Substitutions in a nanobody directed at a bacterial cupin

The target was a bacterial cupin, possibly a single domain of the protein, with the sequence: MNDVVSPAIIAASLTEYWSPKVVAELDDSYVKVAKVLGTLVWHHHEFEDELFYILKGSLTIEMEKRTVVLQQGDSFVVPKGVRHNPIAAEECHIMLIERKSTLHTGDKQTEKTRSLAEQLTPVK

The starting nanobody, numbered sequentially like the target, was: EVQLAESGGGLVEPGGSLRLSCAASGRTSDIYLMGWGRQAPGKQRELVATISKKGTTAYVDSVKGRFTISRDNAKNTVYLQMNSLKPEDTAVYYCNARAKVSTYSAATSWGQGTQVTVSS

Co-folded model of the target and the binder:
């Protein structure tokens, strides 16, 4: 039995930046939320497309060939294999839809990397 | 068309301090984020610190507590105060500015860089 979830409320309750949390499943994908500020790291996902949706604020996604700016309510899919780096000038709340195997730092292991188990830990 | 001019680099002993400056000129009204990156020999350029128009700052973990970014909005200038410098901080430091180009696009400008060398 699924319950109604509010990605916006859950994202606002997060206390750690760049720490995605799963809020729903859809087929072989997770719906995740994160609170972000500053920059992550240039990375790519060899086998996974990644959908970004902005719940609050603005996110810039730098890619090698172009840089896109997303505002609240916008979405953008970073295709598999495309190197990118997400940047938030102010606190930004995002929703992500991506395959269950995806790590948000991708091909990089960093102090911001979170395991799948960590992403599945419930948010109070 | 944002131009960035860095200054303040130099040679300093471990434990010492330096203050970097970066003045932005040209089309500065669309700048929404400024910051500093650095590139050590043989390494990729990494972002170090950012500061927004509102003064919101963010730092990479390796410099938190030692480096402070600040800005003077009237002069379109950002500063990086670097304290407790370590040999691993040795790098060329680059100023950067991110400006909107259109509703959904932005461009990043980088300065020419200023060398910081930390050694005995």
């Amino acid at each position: 039995m699924n319950d109604v979830v509010s990605p916006a409320i859950i994202a606002a309750s997060l206390t750690e930046y760049w720490s995605p949390k799963v809020v729903a499943e859809l087929d072989d994908s997770y719906v995740k939320v994160a609170k972000v500020l500053g920059t992550l790291v240039w990375h790519h996902h060899e086998f996974e497309d990644e959908l970004f949706y902005i719940l609050k604020g603005s996110l810039t996604i730098e890619m090698e060939k172009r840089t896109v700016v997303l505002q609240q309510g916008d979405s953008f899919v970073v295709p598999k294999g495309v190197r990118h780096n997400p940047i938030a000038a102010e606190e930004c709340h995002i929703m992500l839809i991506e395959r269950k195997s995806t790590l948000h730092t991708g091909d990089k292991q960093t102090e911001k990397t979170r395991s799948l188990a960590e992403q599945l830990t419930p948010v109070k | 068309e944002v131009q960035l001019a860095e200054s303040g680099g130099g040679l300093v002993e471990p434990g010492g301090s330096l203050r970097l400056s970066c003045a932005a000129s040209g089309r500065t009204s669309d700048i929404y984020l400024m910051g500093w990156g650095r590139q050590a020999p043989g390494k990729q350029r990494e972002l170090v610190a950012t500061i927004s128009k509102k003064g919101t700052t963010a730092y990479v973990d390796s410099v938190k507590g030692r480096f402070t970014i600040s800005r003077d909005n009237a002069k379109n200038t950002v500063y990086l105060q670097m304290n407790s410098l370590k040999p691993e901080d040795t790098a060329v430091y680059y100023c950067n500015a991110r400006a909107k180009v259109s509703t959904y696009s932005a461009a990043t400008s980088w300065g020419q860089g200023t060398q910081v060398t930390v050694s005995s």

All structures and outcomes were computed predictions, and none was measured in an assay.

(1) The first mutant carried S52->D in CDR2 of the binder, where the serine had rested against target A89 and hydrogen-bonded to target E90. The predicted result was a severe deterioration in binding, and the starting design remained the running best. No reliable binding geometry emerged. Replacing a small, neutral hydrogen-bond donor with a carboxylate probably removed a partner for E90 and put a repelling charge in its place.

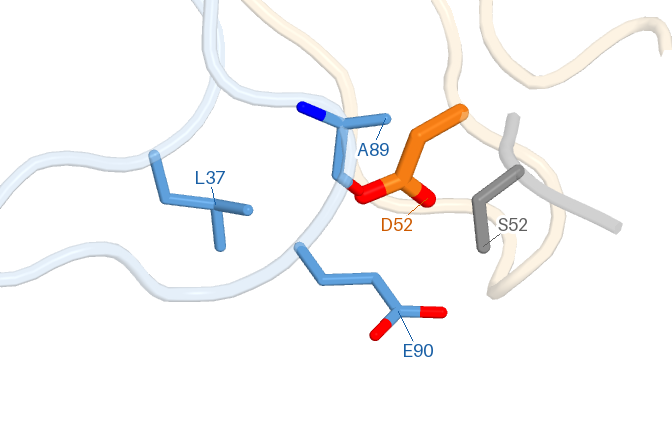
S52->D beside target L37, A89 and E90, with the old side chain in gray, the new one in orange and target residues in blue. Here and below, any dashes link polar atoms that lie close in one sampled model; the discussion ignores those that don't recur across predictions.

(2) T103->R + T108->S altered CDR3. Binder T103 had only grazed target V69 and Q71, while T108 had hydrogen-bonded to target E62. Relative to the running best, the pair improved predicted binding, and both substitutions were carried forward. R103 made a backbone hydrogen bond to Q71, whereas S108 kept only faint contact with E62. The new bond may have outweighed the lost one, but the two substitutions could not be credited separately.

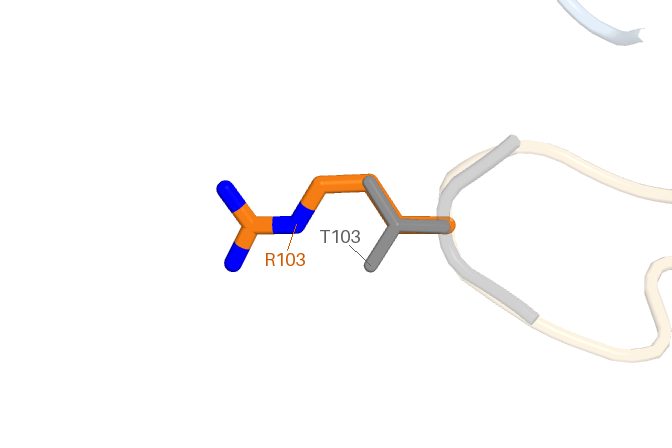
T103->R in close-up, with no target residue near enough to be drawn.

(3) L33->P replaced a CDR1 leucine that had lain against target A89. With this substitution in the binder, predicted affinity fell sharply, and the running best was kept. The mutant could not be placed on the target with any certainty. Proline lacks both the reach of leucine and a backbone NH, so it may have removed the nonpolar contact and distorted the end of the loop.

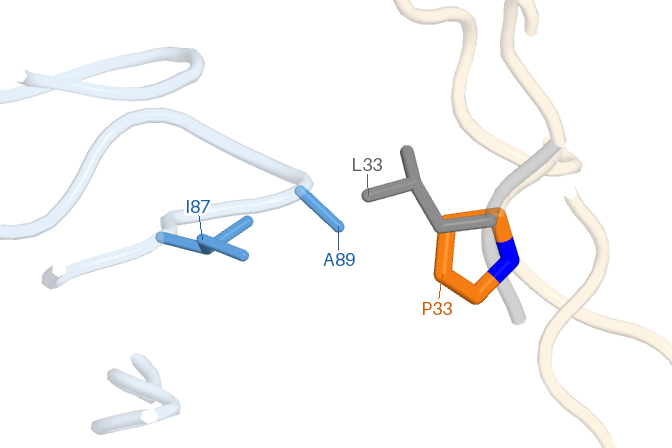
L33->P, overlaid on the earlier design's pose, with target I87 and A89.

(4) S52->F + S105->P changed the CDR2 serine that contacted target A89 and E90, along with a CDR3 serine that brushed target T67 and V69. Compared with the running best, the mutant ranked far lower for predicted binding and was discarded. The modelled complex was too uncertain to yield contacts. Phenylalanine, like aspartate, gave up the hydroxyl at 52 and may also have been too bulky, while proline could have strained CDR3. Either might have been responsible.

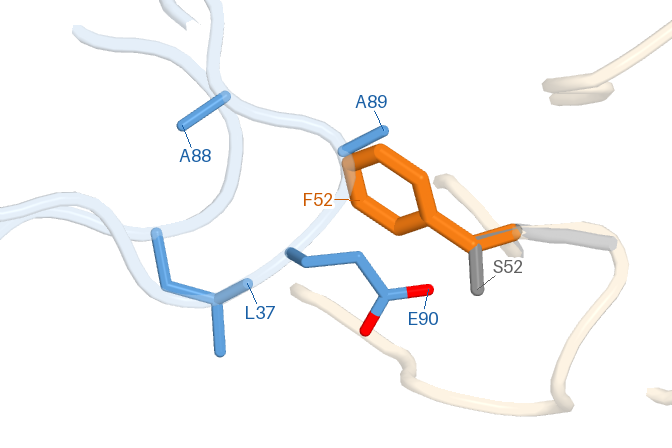
S52->F, overlaid on the earlier design's pose, with target L37, A88, A89 and E90.

(5) L33->V + A58->Y involved two nonpolar binder contacts, CDR1 L33 with target A89 and CDR2 A58 with target L37. The prediction was that binding deteriorated, and neither substitution was retained. V33 scarcely reached A89. Y58 spread over target L37, G38 and T39, hydrogen-bonding to the T39 backbone and to target K112. The shorter side chain at 33 may have cost more than the tyrosine added, although the tyrosine could itself have been unfavorable despite its contacts.

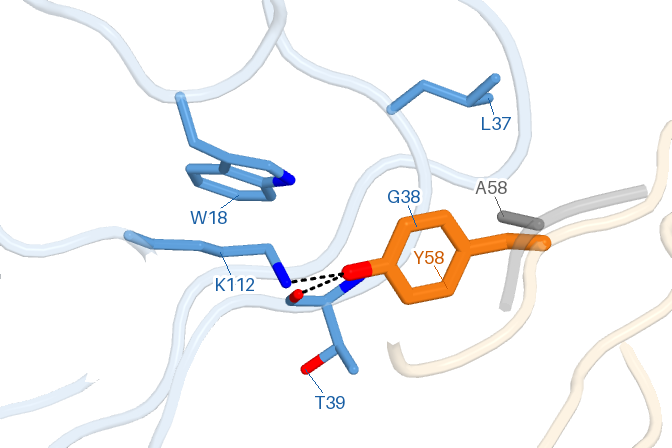
A58->Y with target W18, L37, G38, T39 and K112.

(6) S105->E replaced the CDR3 serine that lay in marginal contact with target T67 and V69. Its effect on predicted binding was an improvement, and the mutant became the running best. E105 formed a salt bridge with target R66. Glutamate apparently had the length and charge to engage a basic residue that serine had left unused.

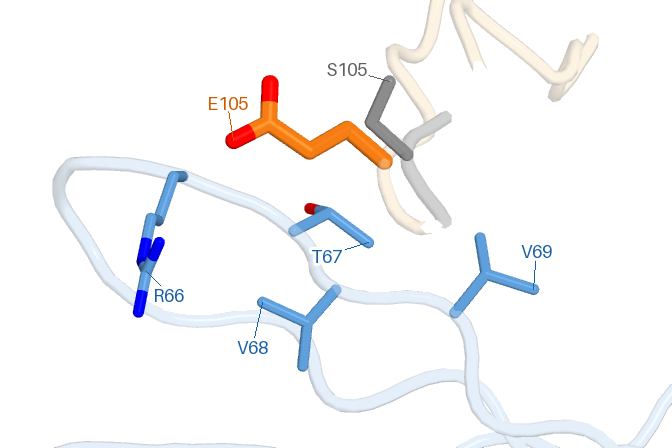
S105->E with target R66, T67, V68 and V69.

(7) T56->I changed a CDR2 threonine that had leaned on target L37 and hydrogen-bonded to target E90. Once isoleucine was introduced, computed affinity fell, so threonine was kept. I56 lay against E90 but could not hydrogen-bond to it, and the L37 contact disappeared. Binder K54 gained a salt bridge with E90, which was not enough to compensate. The acidic side chain seemed better served by a neighboring hydroxyl than by a hydrocarbon.

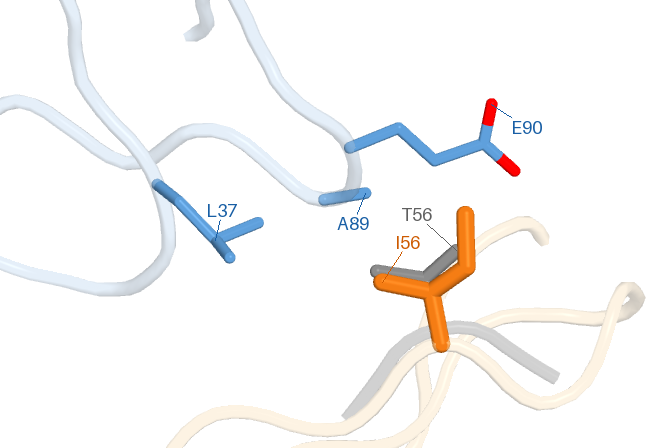
T56->I with target L37, A89 and E90.

(8) E105->T substituted the CDR3 glutamate that was paired with target R66. Against the running best, this mutant ranked lower for predicted binding, and E105 stayed. Threonine, much like the original serine, only skimmed target T67 and V69. The salt bridge was lost, as was a main-chain hydrogen bond between binder A106 and target T67, while binder Y32 exchanged its packing against target T60 for a hydrogen bond. The charge pair may therefore have helped hold CDR3 against the target strand.

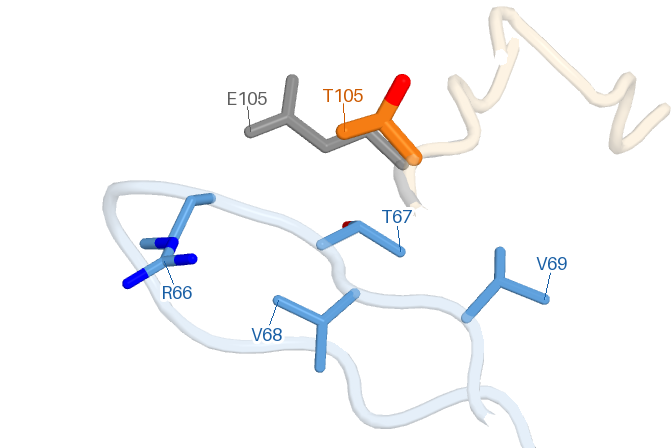
E105->T with target R66, T67, V68 and V69.

(9) E105->P placed proline at the same position, again in place of the partner of target R66. The predicted consequence was a steep deterioration in binding, and the running best was unchanged. No dependable complex was obtained. Serine and threonine had also lacked the salt bridge without so drastic an effect, which suggested that proline disturbed the backbone between binder Y104 and A106, both bonded to the target strand. The proline in mutant 4 could thus have been enough to explain that result.

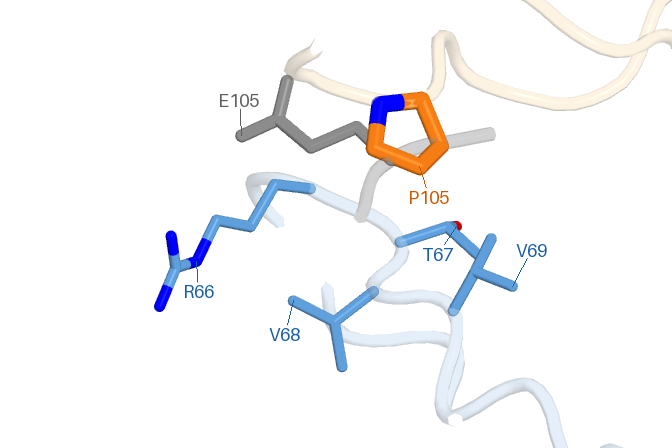
E105->P, overlaid on the earlier design's pose, with target R66, T67, V68 and V69.

(10) R98->Y replaced an arginine at the base of CDR3 that had formed a salt bridge with target E62. Relative to the running best, it greatly improved predicted binding and was carried forward. Y98 hydrogen-bonded to E62 and pressed against both E62 and target I87. Elsewhere, binder S108 gained a hydrogen bond to E62, Y32 switched from packing to hydrogen bonding at target T60, and R103 lost a salt bridge it had acquired with target D74. Tyrosine probably suited this mixed patch because its ring covered nonpolar surface while its hydroxyl could still satisfy the carboxylate.

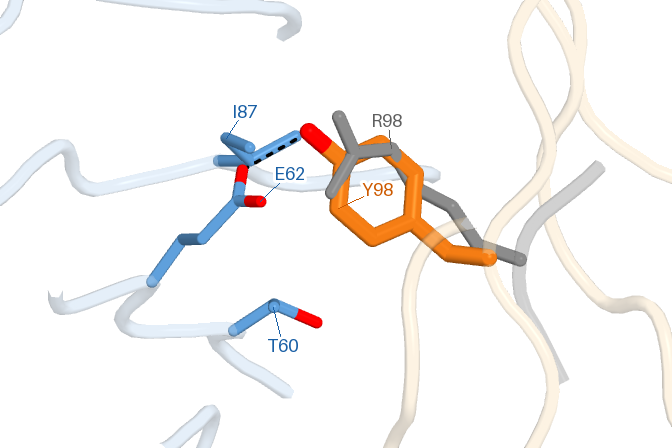
R98->Y with target T60, E62 and I87.

(11) L33->R + R103->L changed the CDR1 leucine against target A89 and a CDR3 arginine that by then only grazed target V69. With both in the binder, predicted affinity dropped steeply, and the pair was rejected. R33 lay against target I87 and A89, and L103 remained as peripheral as the arginine. Binder Y98 gained contact with target T60, but binder A58 and D61 lost theirs with target L37 and E111, respectively. A long, charged side chain on the nonpolar patch may have shifted the binder, though a cost from L103 could not be excluded.

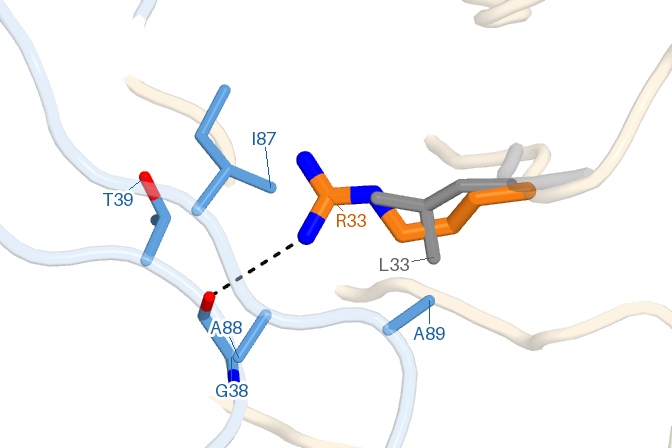
L33->R with target G38, T39, I87, A88 and A89.

(12) Y104->H altered a CDR3 residue whose backbone hydrogen-bonded to that of target V69. The mutant ranked about level with the running best for predicted binding and was not adopted. H104 preserved the backbone bond and added a hydrogen bond to target D74. The position seemed to contribute mainly through its main chain, which both residues could supply.

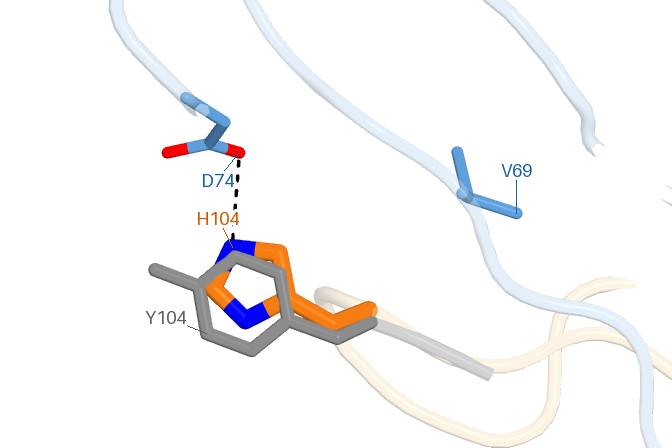
Y104->H with target V69 and D74.

(13) K100->F replaced a CDR3 lysine at the fringe of target V69 and Q71. Binding was predicted to hold steady, and the lysine was kept. F100 settled against V69, but this nonpolar contact brought no evident benefit, perhaps because it lay at the edge of the interface.

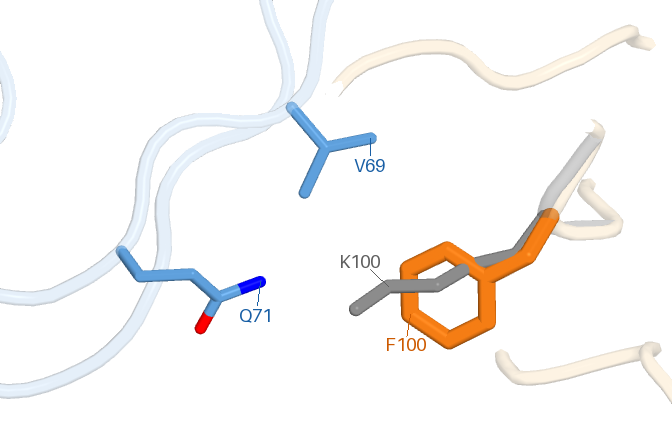
K100->F with target V69 and Q71.

(14) T50->Y enlarged a CDR2 residue that had made slight contact with target G38. The substitution reduced predicted binding relative to the running best and was dropped. Y50 rested on target T39, and that added contact did not explain the decline. One possibility was that the ring fitted poorly beside the target loop.

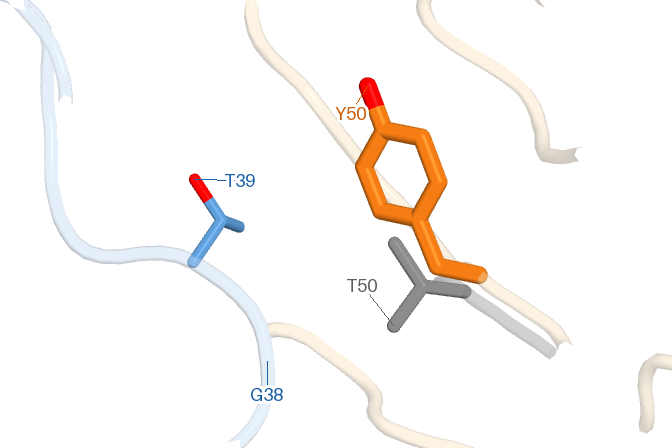
T50->Y with target G38 and T39.

(15) S108->T restored the starting residue at a CDR3 position where serine now hydrogen-bonded to target E62. With threonine back in the binder, predicted affinity held, and S108 remained. T108 kept the hydrogen bond and added some packing against E62, so either small hydroxyl residue appeared adequate. This hinted that T103->R had driven the gain in mutant 2, although the background had since changed.

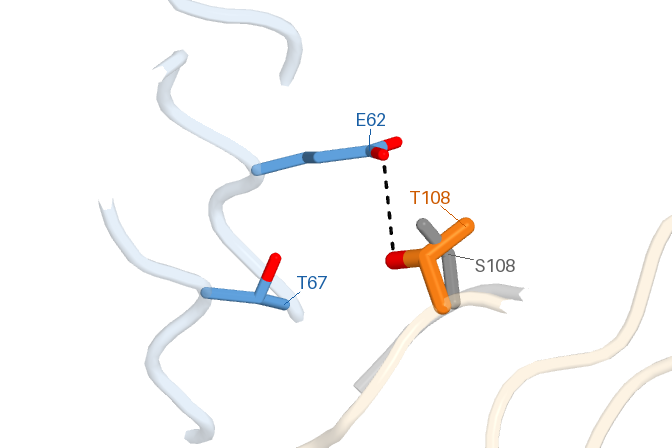
S108->T with target E62 and T67.

(16) K54->E reversed the charge of a CDR2 residue that had lain against target E90. Set beside the running best, the mutant ranked about equally for predicted binding and was not taken forward. E54 brought a negative charge close to E90 with no apparent penalty, in contrast to aspartate at 52. Position 54 was plausibly more exposed, allowing solvent to screen the repulsion.

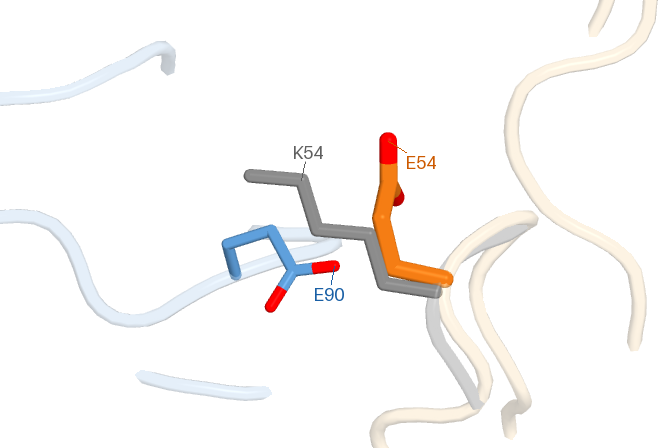
K54->E with target E90.

(17) A106->W replaced a CDR3 alanine joined to target T67 by a backbone-to-backbone hydrogen bond. The prediction was a marked deterioration in binding, so alanine was retained. W106 kept that bond and lay against target V69, and binder Y32 gained contact with target A89. These contacts did not account for the loss, though the large indole may have been hard to accommodate where CDR3 ran along the strand.

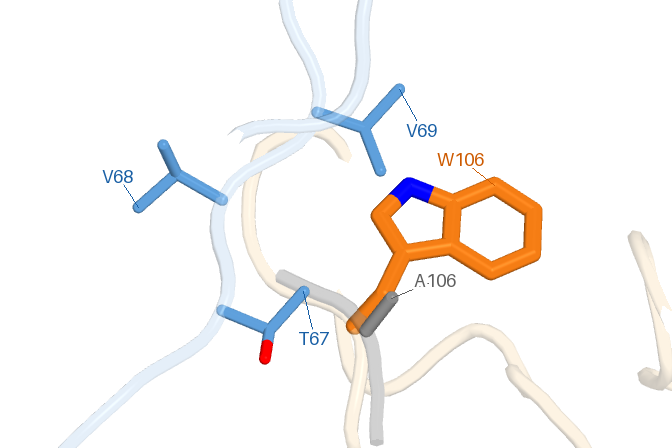
A106->W with target T67, V68 and V69.

(18) K54->H substituted the CDR2 lysine resting on target E90. It did essentially nothing to predicted binding, and the running best stood. H54 lay against E90 as lysine had. The similar results for lysine, glutamate and histidine suggested that charge mattered little at this position.

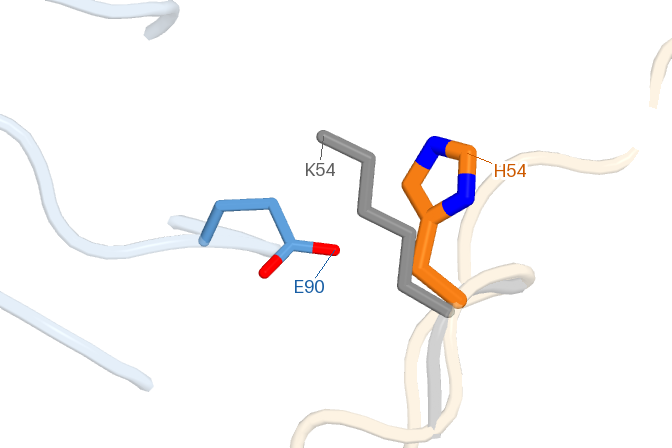
K54->H with target E90.

The best design overall was mutant 10, which carried R98->Y + T103->R + S105->E + T108->S. Its predicted binding was far better than that of the starting nanobody, and its interface was modelled with confidence. Its sequence was: EVQLAESGGGLVEPGGSLRLSCAASGRTSDIYLMGWGRQAPGKQRELVATISKKGTTAYVDSVKGRFTISRDNAKNTVYLQMNSLKPEDTAVYYCNAYAKVSRYEAASSWGQGTQVTVSS

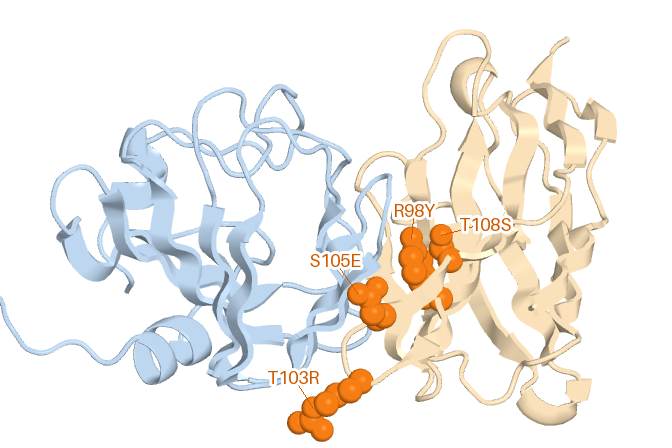
The final complex, with the target in pale blue, the binder in pale orange and the side chains that differed from the start as orange spheres.

Taken together, the predictions favored a binder that engaged the target strands with CDR3 and the neighboring loops with CDR1 and CDR2. In CDR3, they favored tyrosine at 98 against target E62 and I87, glutamate at 105 opposite target R66, and serine or threonine at 108 to hydrogen-bond to E62. Binder positions 104 and 106 paired through their backbones with target V69 and T67, with alanine preferred to tryptophan at 106. In CDR2, small hydroxyl residues were favored at 52 and 56 as partners for target E90. In CDR1, leucine at 33 covered target A89, and every mutant that replaced it fared worse, although only proline was tested alone.

The predictions argued against proline at binder positions 33 and 105, an acidic residue at 52, isoleucine at 56, and large aromatic residues at 50 and 106. Positions 54, 100 and 104 tolerated the substitutions tried without gaining from them. Added contacts alone were a poor guide, and the single substitutions that improved predicted binding each matched a side chain to a charged target residue and its surroundings.